# Reshaping a minibinder against FlbD

The starting design was an 89-residue helical minibinder set against the bacterial flagellar protein FlbD.

Target sequence: MIKVIRLNGEILYLNLFQIEYMESIPETKIKMMNGNYYLVKDTVDSIIKQEAGFLNNCISFEEKSK

Starting binder: SNASSGRVDLRPFRTIMILLALALQNPDPEKPYKRIEKLIKELSKTALSVFADVFRRLLRLIKKYRNDPEFVAETKKNFREIGFDYFNQ

Co-folded model of the target and the binder:
Amino acid sequence: MIKVIRLNGEILYLNLFQIEYMESIPETKIKMMNGNYYLVKDTVDSIIKQEAGFLNNCISFEEKSK
Amino acid sequence: SNASSGRVDLRPFRTIMILLALALQNPDPEKPYKRIEKLIKELSKTALSVFADVFRRLLRLIKKYRNDPEFVAETKKNFREIGFDYFNQ
Repeated sequence: MIKVIRLNGEILYLNLFQIEYMESIPETKIKMMNGNYYLVKDTVDSIIKQEAGFLNNCISFEEKSK
Repeated sequence: SNASSGRVDLRPFRTIMILLALALQNPDPEKPYKRIEKLIKELSKTALSVFADVFRRLLRLIKKYRNDPEFVAETKKNFREIGFDYFNQ
């Protein structure tokens, strides 16, 4: 899940896998696969970095044997 | 990047995740690995390039541990935790 802030200040938690595309105009538009969209204060780059960090942390399989 | 008019299309990100999930469930696929590698390389040329290293790491782990039931179960759990559930029964 990624956390974003709508232009009206509402906090949203979104699933990146349900996003079709994002664009800057000049605020960020997030277009969802279901056809809805949101205008948010977060930058496209910050949203991408947030999910990349989350995905990287979720790959946690520990190699126990040396 | 100079792509000032572009949308950042998340569909390629999702496609790679689907292919990784399928590779996780297939014990013998050299050909799918080559396809995933090609798609990761294409992704690295876009605004989604930050995902390229994570996907390469995950592909490496799948190649090495695909026959380990603990790895398979843990990886499916981790995919579901990030909001991706593409696993068949």

The binder's Val8 and Leu10 formed backbone hydrogen bonds with a target strand at Met22 and Glu20. Binder helix 1 lay against target Leu16 and Phe17, while helices 3 and 4 covered the target's helical surface from Ile48 to Glu63.

All structures and effects here came from computational prediction, and none was measured. Residues below belong to the binder unless assigned to the target.

## Round 1: Y33F, V50I, R57K

Tyr33 in helix 2 had no stable contact. In helix 3, Val50 touched target Ala52, and Arg57 hydrogen-bonded to target Asn56 and Ile59. By the model's reckoning, the variant was as good a binder as the start, which remained the running best. Ile50 kept the same partner, while Lys57 lost the hydrogen bonds, suggesting they were dispensable.

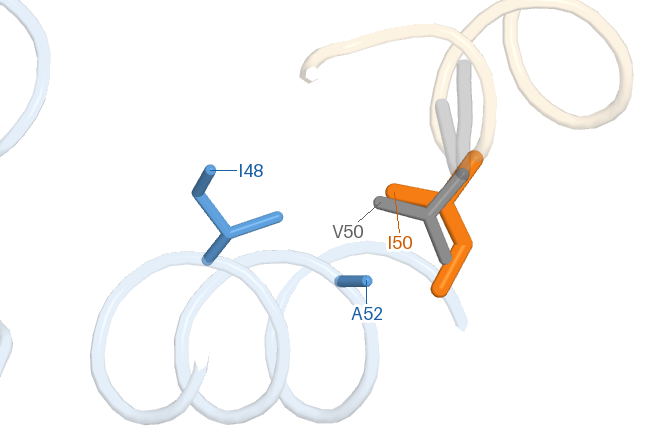
V50I near target Ile48 and Ala52, with the old side chain gray, the new one orange and target residues blue. Dashes in these pictures mark polar contacts in a single prediction; the text follows the consensus of the predictions, so the two can differ.

## Round 2: I16V, V50I, V54I

Ile16 in helix 1 had no lasting contact, Val50 met target Ala52, and Val54 in helix 3 met target Leu55 and Asn56. Predicted binding went up, making this the running best. Ile54 additionally reached target Ala52, and Arg57 gained a salt bridge to target Glu63. The extra carbon at position 54 may have improved packing, though no variant isolated it.

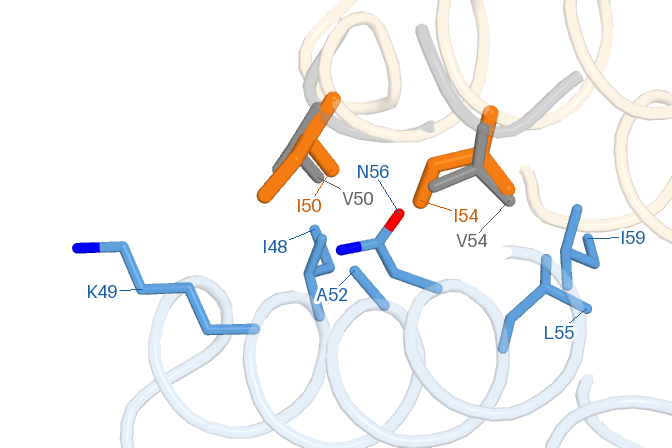
V54I and V50I near target Ala52, Leu55 and Asn56.

## Round 3: R7D, L10R, I50V

Loop residue Arg7 hydrogen-bonded to target Tyr21 and paired with target Glu23. Leu10 lay against target Ile19 and Met22, and Ile50 against target Ala52. Relative to the running best, the variant was predicted to bind far worse, and was dropped. Asp7 lost both polar bonds, although Arg10 gained a salt bridge to target Glu51. Like charges meeting at position 7, or a charge entering nonpolar surroundings at position 10, could explain the loss.

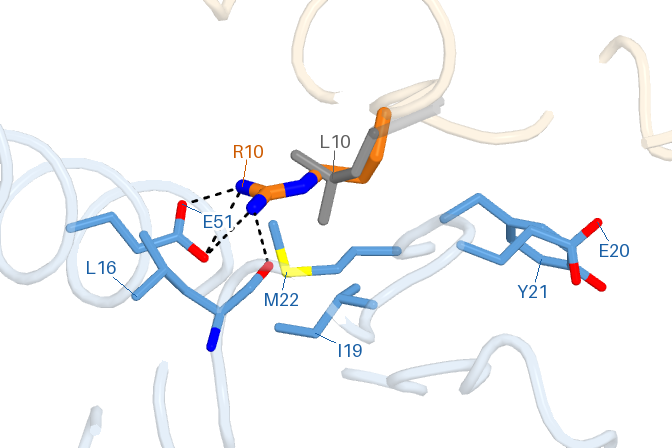
L10R among target Leu16, Ile19, Met22 and Glu51.

## Round 4: L61K

Leu61 in helix 3 only grazed target Ile59. Modelled binding after L61K remained comparable, so leucine stayed. Lys61 hydrogen-bonded to the backbone of target Phe61, but Arg57 lost its salt bridge, perhaps an even trade.

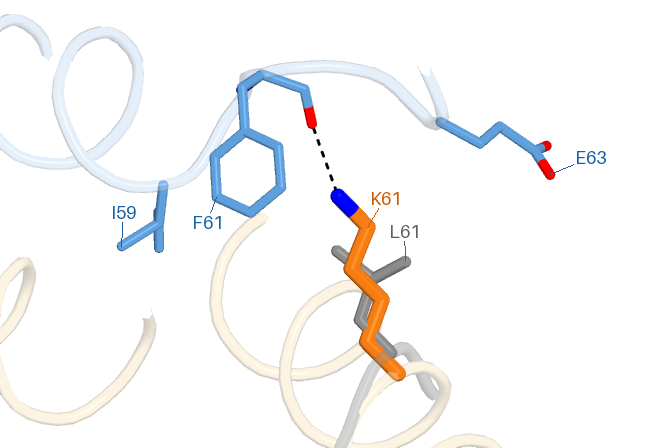
L61K beside target Ile59, Phe61 and Glu63.

## Round 5: L58M

Leu58 in helix 3 rested on target Ile59. The model judged L58M about equal to the running best, and it was not kept. Flexible methionine also reached target Leu55, but apparently either nonpolar side chain sufficed.

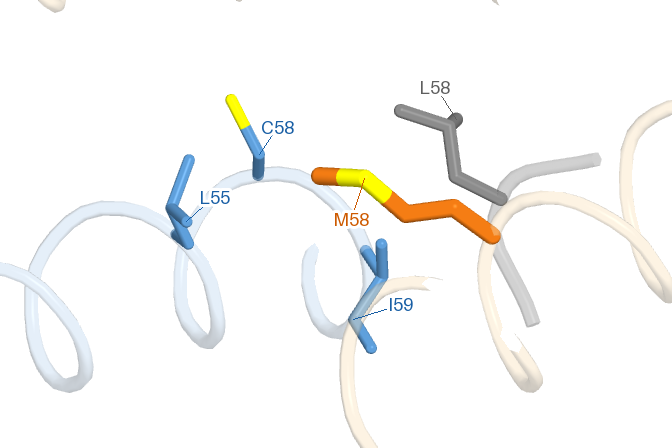
L58M near target Leu55, Cys58 and Ile59.

## Round 6: E70R

Glu70 in helix 4 had no regular partner. With E70R, computed binding was flat, and the running best stood. Arg70 merely brushed target Phe61, probably too peripheral for the charge reversal to matter.

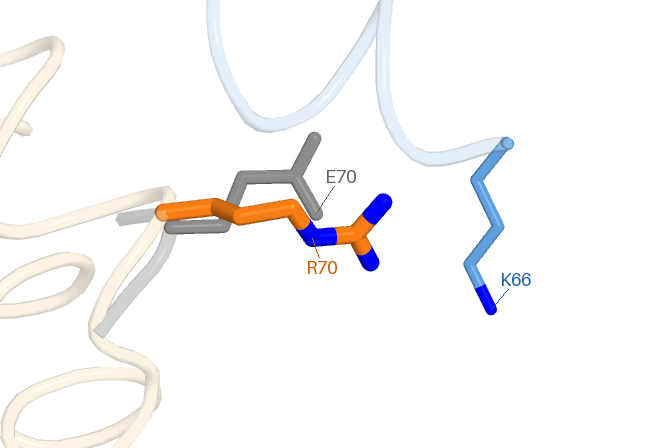
E70R with target Lys66.

## Round 7: R57K

Arg57 formed a salt bridge with target Glu63. Relative to the running best, R57K was expected to bind about the same, so arginine stayed. Lys57 leaned on target Ile59 while Lys64 took over the salt bridge, possibly compensating.

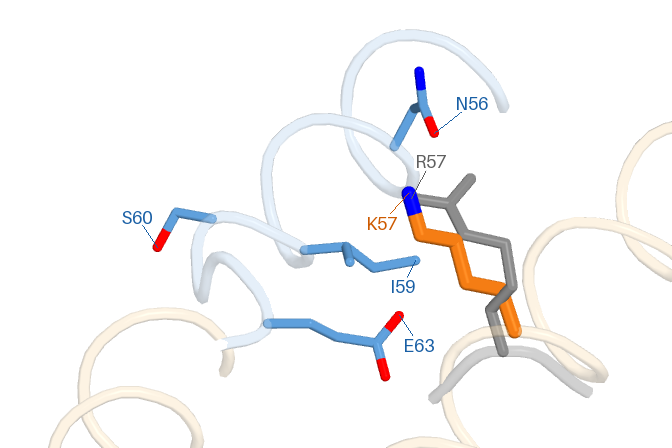
R57K near target Asn56, Ile59 and Glu63.

## Round 8: R57K, L61K, D68N

Arg57 paired with target Glu63, Leu61 skimmed target Ile59, and loop residue Asp68 had no stable contact. Predicted binding remained comparable, and nothing was carried forward. Both lysines touched target Ile59, and Lys61 paired with target Glu62, seemingly exchanging one salt bridge for another of similar worth.

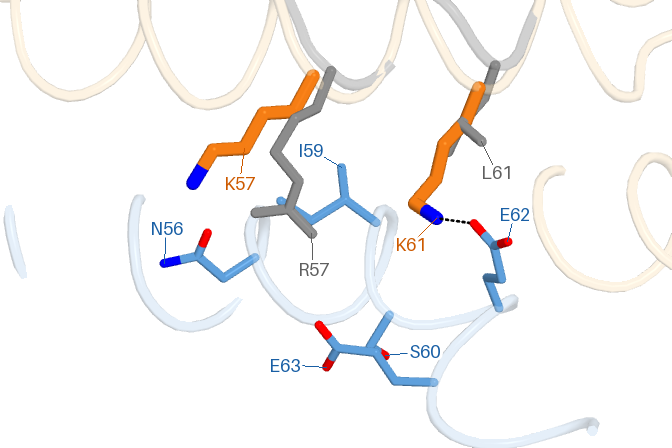
R57K and L61K near target Ile59, Glu62 and Glu63.

## Round 9: R57S, T75A, N78H

Arg57 paired with target Glu63. In helix 4, Thr75 grazed target Glu62, and Asn78 hydrogen-bonded to the backbone of target Cys58. The model rated the variant weaker than the running best, and it was discarded. Ala75 and His78 met target Phe61, but Ser57 lost contact and the hydrogen bond disappeared. The new packing may not have repaid the lost polar interactions.

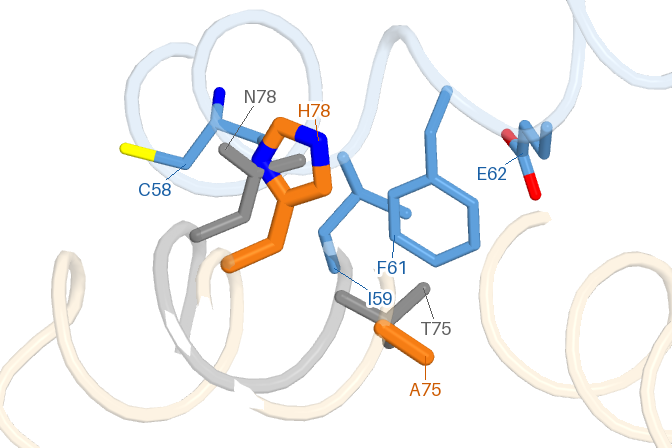
N78H and T75A near target Cys58, Phe61 and Glu62.

## Round 10: A47P, L58M, E81A

Loop residue Ala47 brushed target Ile48, Leu58 touched target Ile59, and Glu81 in helix 4 had no lasting partner. Computed binding was flat, leaving the running best in place. Met58 again added target Leu55, while the other positions probably lay too far out to matter.

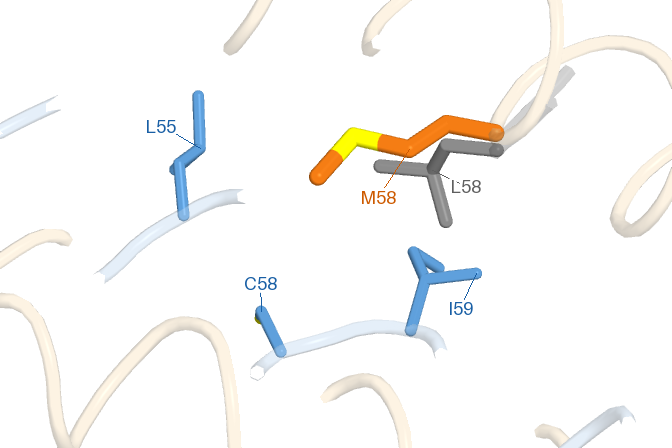
L58M beside target Leu55, Cys58 and Ile59.

## Round 11: D9P

Asp9, in the loop before helix 1, lightly touched target Glu20 and Tyr21. D9P was predicted to bind better and became the running best. Pro9 made equally little contact, but Leu10 gained target Tyr21, and Arg14 reached target Phe17 and hydrogen-bonded to the backbone of target Ile19. Proline restricts the backbone and may have steadied this segment. Removing a negative charge near target Glu20 could also have helped.

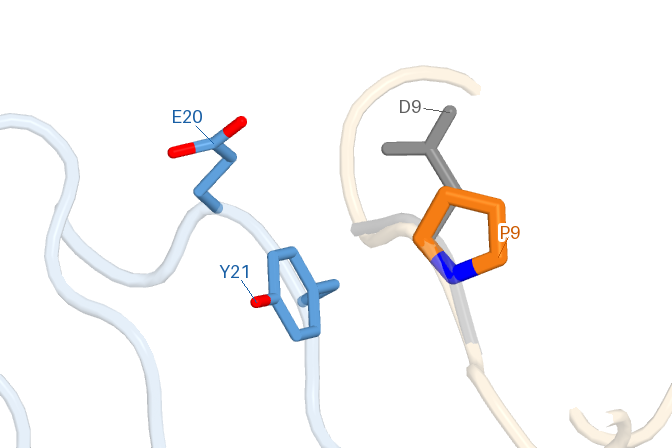
D9P beside target Glu20 and Tyr21.

## Round 12: R7I, F13N, I82N

Arg7 held target Tyr21 and Glu23. Phe13 in helix 1 covered target Leu16, Phe17 and Glu51, and Ile82 in helix 4 met target Phe17 and Phe54. Modelled binding deteriorated sharply, and the variant was dropped. It could not be placed reliably, so its contacts were unknown. Polar asparagines plausibly suited the hydrophobic patch poorly, and isoleucine could not supply arginine's bonds.

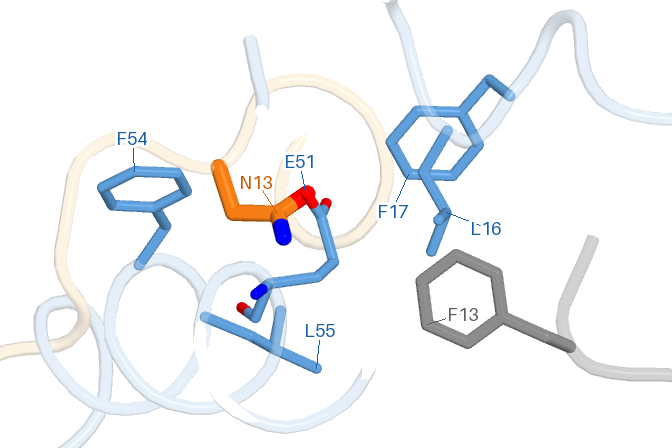
F13N, overlaid on the earlier design's pose, near target Leu16, Phe17 and Glu51.

## Round 13: R7V, F55Y, R57W

Arg7 engaged target Tyr21 and Glu23, while Phe55 and Arg57 in helix 3 touched target Leu55 and Ile59, respectively. By the model's reckoning, this was a far weaker binder, and it was set aside. No dependable arrangement emerged to explain why. Lost charge at position 7, the added hydroxyl or tryptophan's bulk might each have contributed.

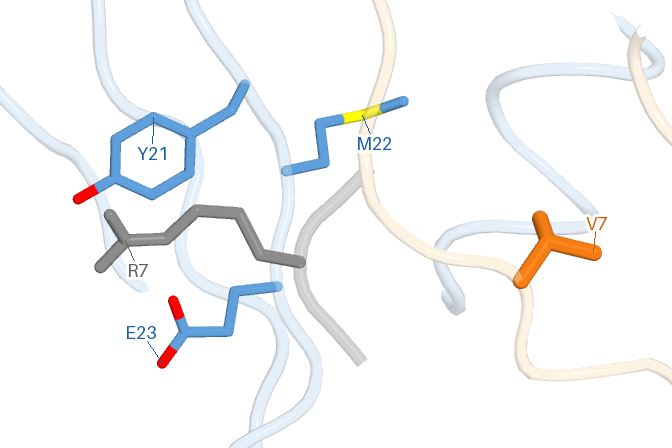
R7V, overlaid on the earlier design's pose, beside target Tyr21, Met22 and Glu23.

## Round 14: N26L, R57K, L58I

Loop residue Asn26 had no stable contact, Arg57 lay on target Ile59, and Leu58 grazed target Leu55 and Ile59. Predicted binding was level with the running best, which stayed. Lys57 kept its partner and Ile58 sat closer to both of its own, so these conservative swaps apparently preserved the fit.

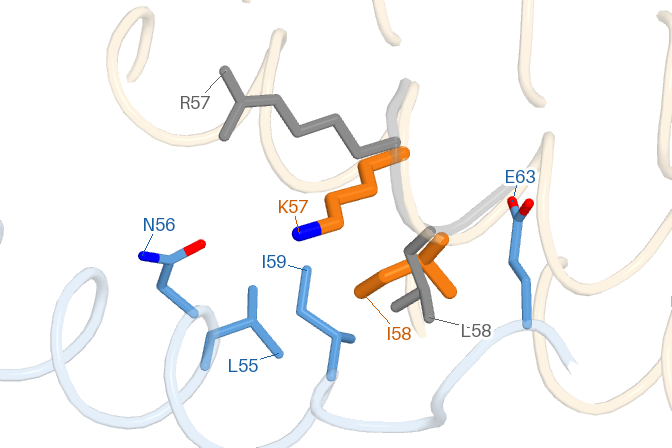
R57K and L58I near target Leu55, Asn56 and Ile59.

## Round 15: R7Q, F13Y, F55Y

Arg7 bonded to target Tyr21 and Glu23, Phe13 covered target Leu16, Phe17 and Glu51, and Phe55 met target Leu55. Relative to the running best, the variant was expected to bind far worse, and was not kept. Its placement was uncertain. Glutamine cannot form a salt bridge, and burying tyrosine hydroxyls may have been costly.

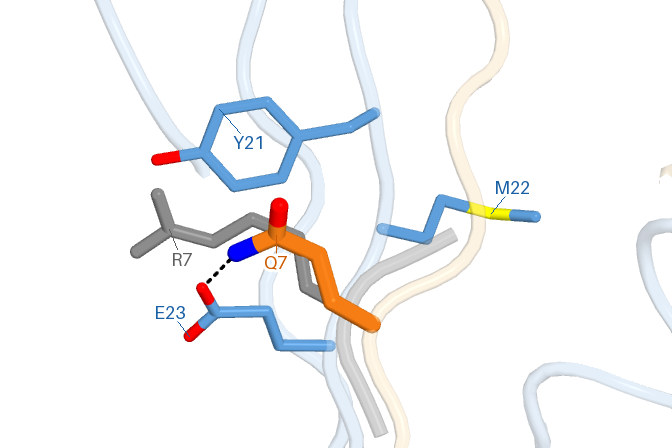
R7Q beside target Tyr21, Met22 and Glu23.

## Round 16: I54E, L58F, G83W

Ile54 contacted target Ala52, Leu55, Asn56 and Ile59, and Leu58 skimmed target Leu55 and Ile59. The backbone of loop residue Gly83 hydrogen-bonded to target Asn15. Computed binding deteriorated, and the running best stood. Phe58 rested on target Ile59, but Glu54 made only glancing contact and Trp83 lost the hydrogen bond. Charge on a largely nonpolar surface, or losing glycine's backbone freedom, may have been responsible.

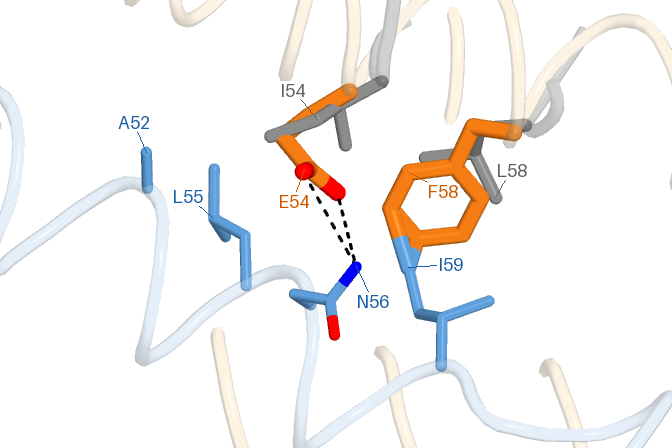
I54E and L58F near target Ala52, Leu55, Asn56 and Ile59.

## Round 17: V8D, L10F, L58I

Val8 and Leu10 paired with the target strand, the valine also touching target Val44, while Leu58 brushed target Leu55 and Ile59. The model judged the variant far weaker, and it was discarded. Both backbone hydrogen bonds vanished, as did the contact with target Val44. Since L58I had been tolerated in round 14, charged Asp8 or bulky Phe10 probably disrupted the pairing.

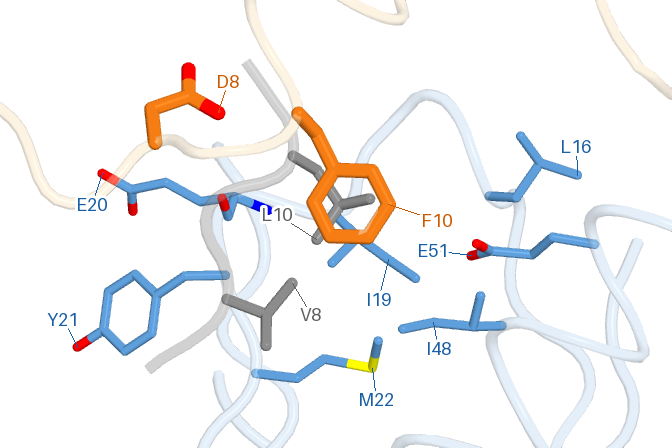
L10F and V8D near target Ile19, Glu20, Tyr21 and Met22.

## Round 18: R14V, M17V, F84W

Arg14 and Met17 in helix 1 and loop residue Phe84 all touched target Phe17. Arg14 also reached target Ile19 and Met33, and Met17 reached target Leu55. Predicted binding went down, and nothing was retained. The replacements kept only target Phe17, suggesting that the valines were too short for the other partners.

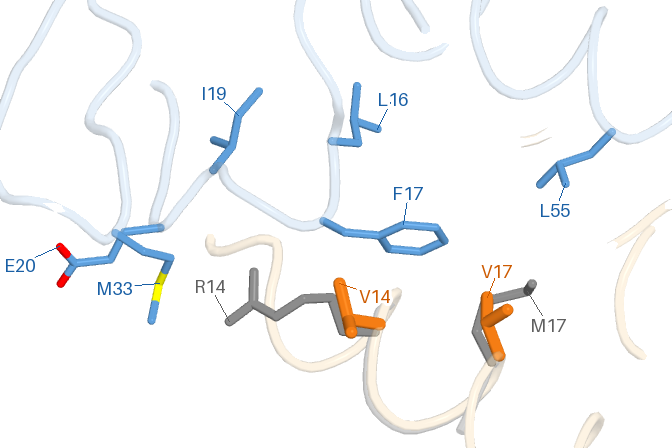
R14V and M17V near target Phe17, Ile19, Met33 and Leu55.

## Round 19: R11G, F13K, F84L

Arg11 in helix 1 grazed target Glu20, Phe13 covered target Leu16, Phe17 and Glu51, and Phe84 met target Phe17. Modelled binding deteriorated greatly, and the variant was dropped. Leu84 kept its partner, while Lys13 paired with target Glu51 but left the hydrophobic patch. The salt bridge probably could not replace that packing, and glycine may have loosened the helix.

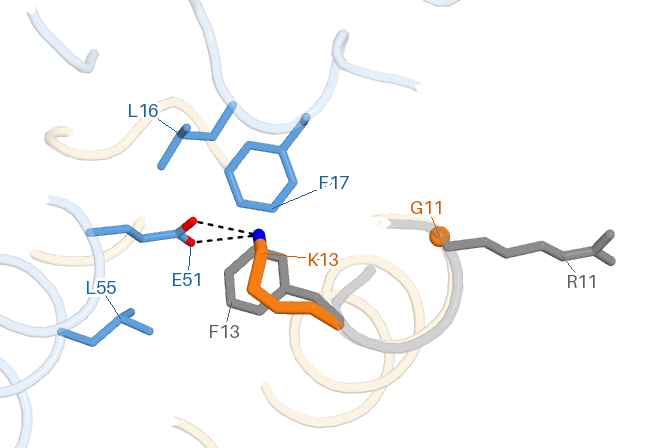
F13K and R11G near target Leu16, Phe17 and Glu51.

## The resulting design and what FlbD wants

The best design by prediction came from round 11 and carried D9P, I16V, V50I and V54I.

Final binder: SNASSGRVPLRPFRTVMILLALALQNPDPEKPYKRIEKLIKELSKTALSIFADIFRRLLRLIKKYRNDPEFVAETKKNFREIGFDYFNQ

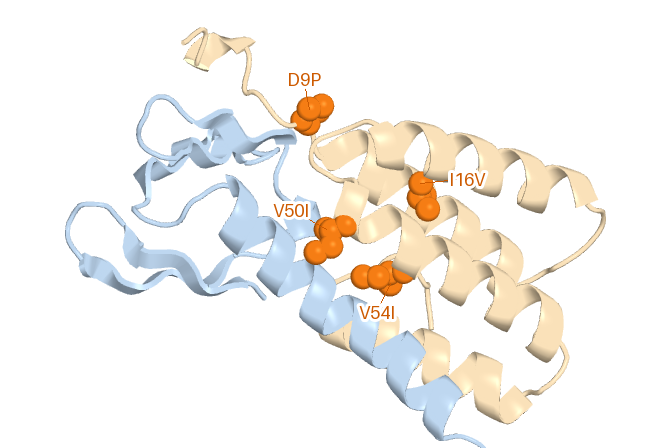
The final complex, with the target pale blue, the binder pale orange and side chains differing from the start as orange spheres.

The predictions favored backbone pairing with the target strand, supported by nonpolar Val8 and Leu10 with proline between them, and Arg7 facing target Tyr21 and Glu23. Around target Phe17, they favored hydrophobic Phe13, Ile82 and Phe84, long side chains at positions 14 and 17, and glycine at 83. Along the target helix, they favored nonpolar packing from Ile50, Phe51, Ile54 and Phe55. Only the proline's benefit was isolated, so the other preferences rest on grouped mutations or modelled contacts.

Lysine at 57 or 61, methionine or isoleucine at 58, and arginine at 70 were tolerated without predicted gain. The predictions argued against replacing Arg7, disturbing the strand pairing, or putting polar or charged groups into the hydrophobic contacts, even where a new salt bridge formed.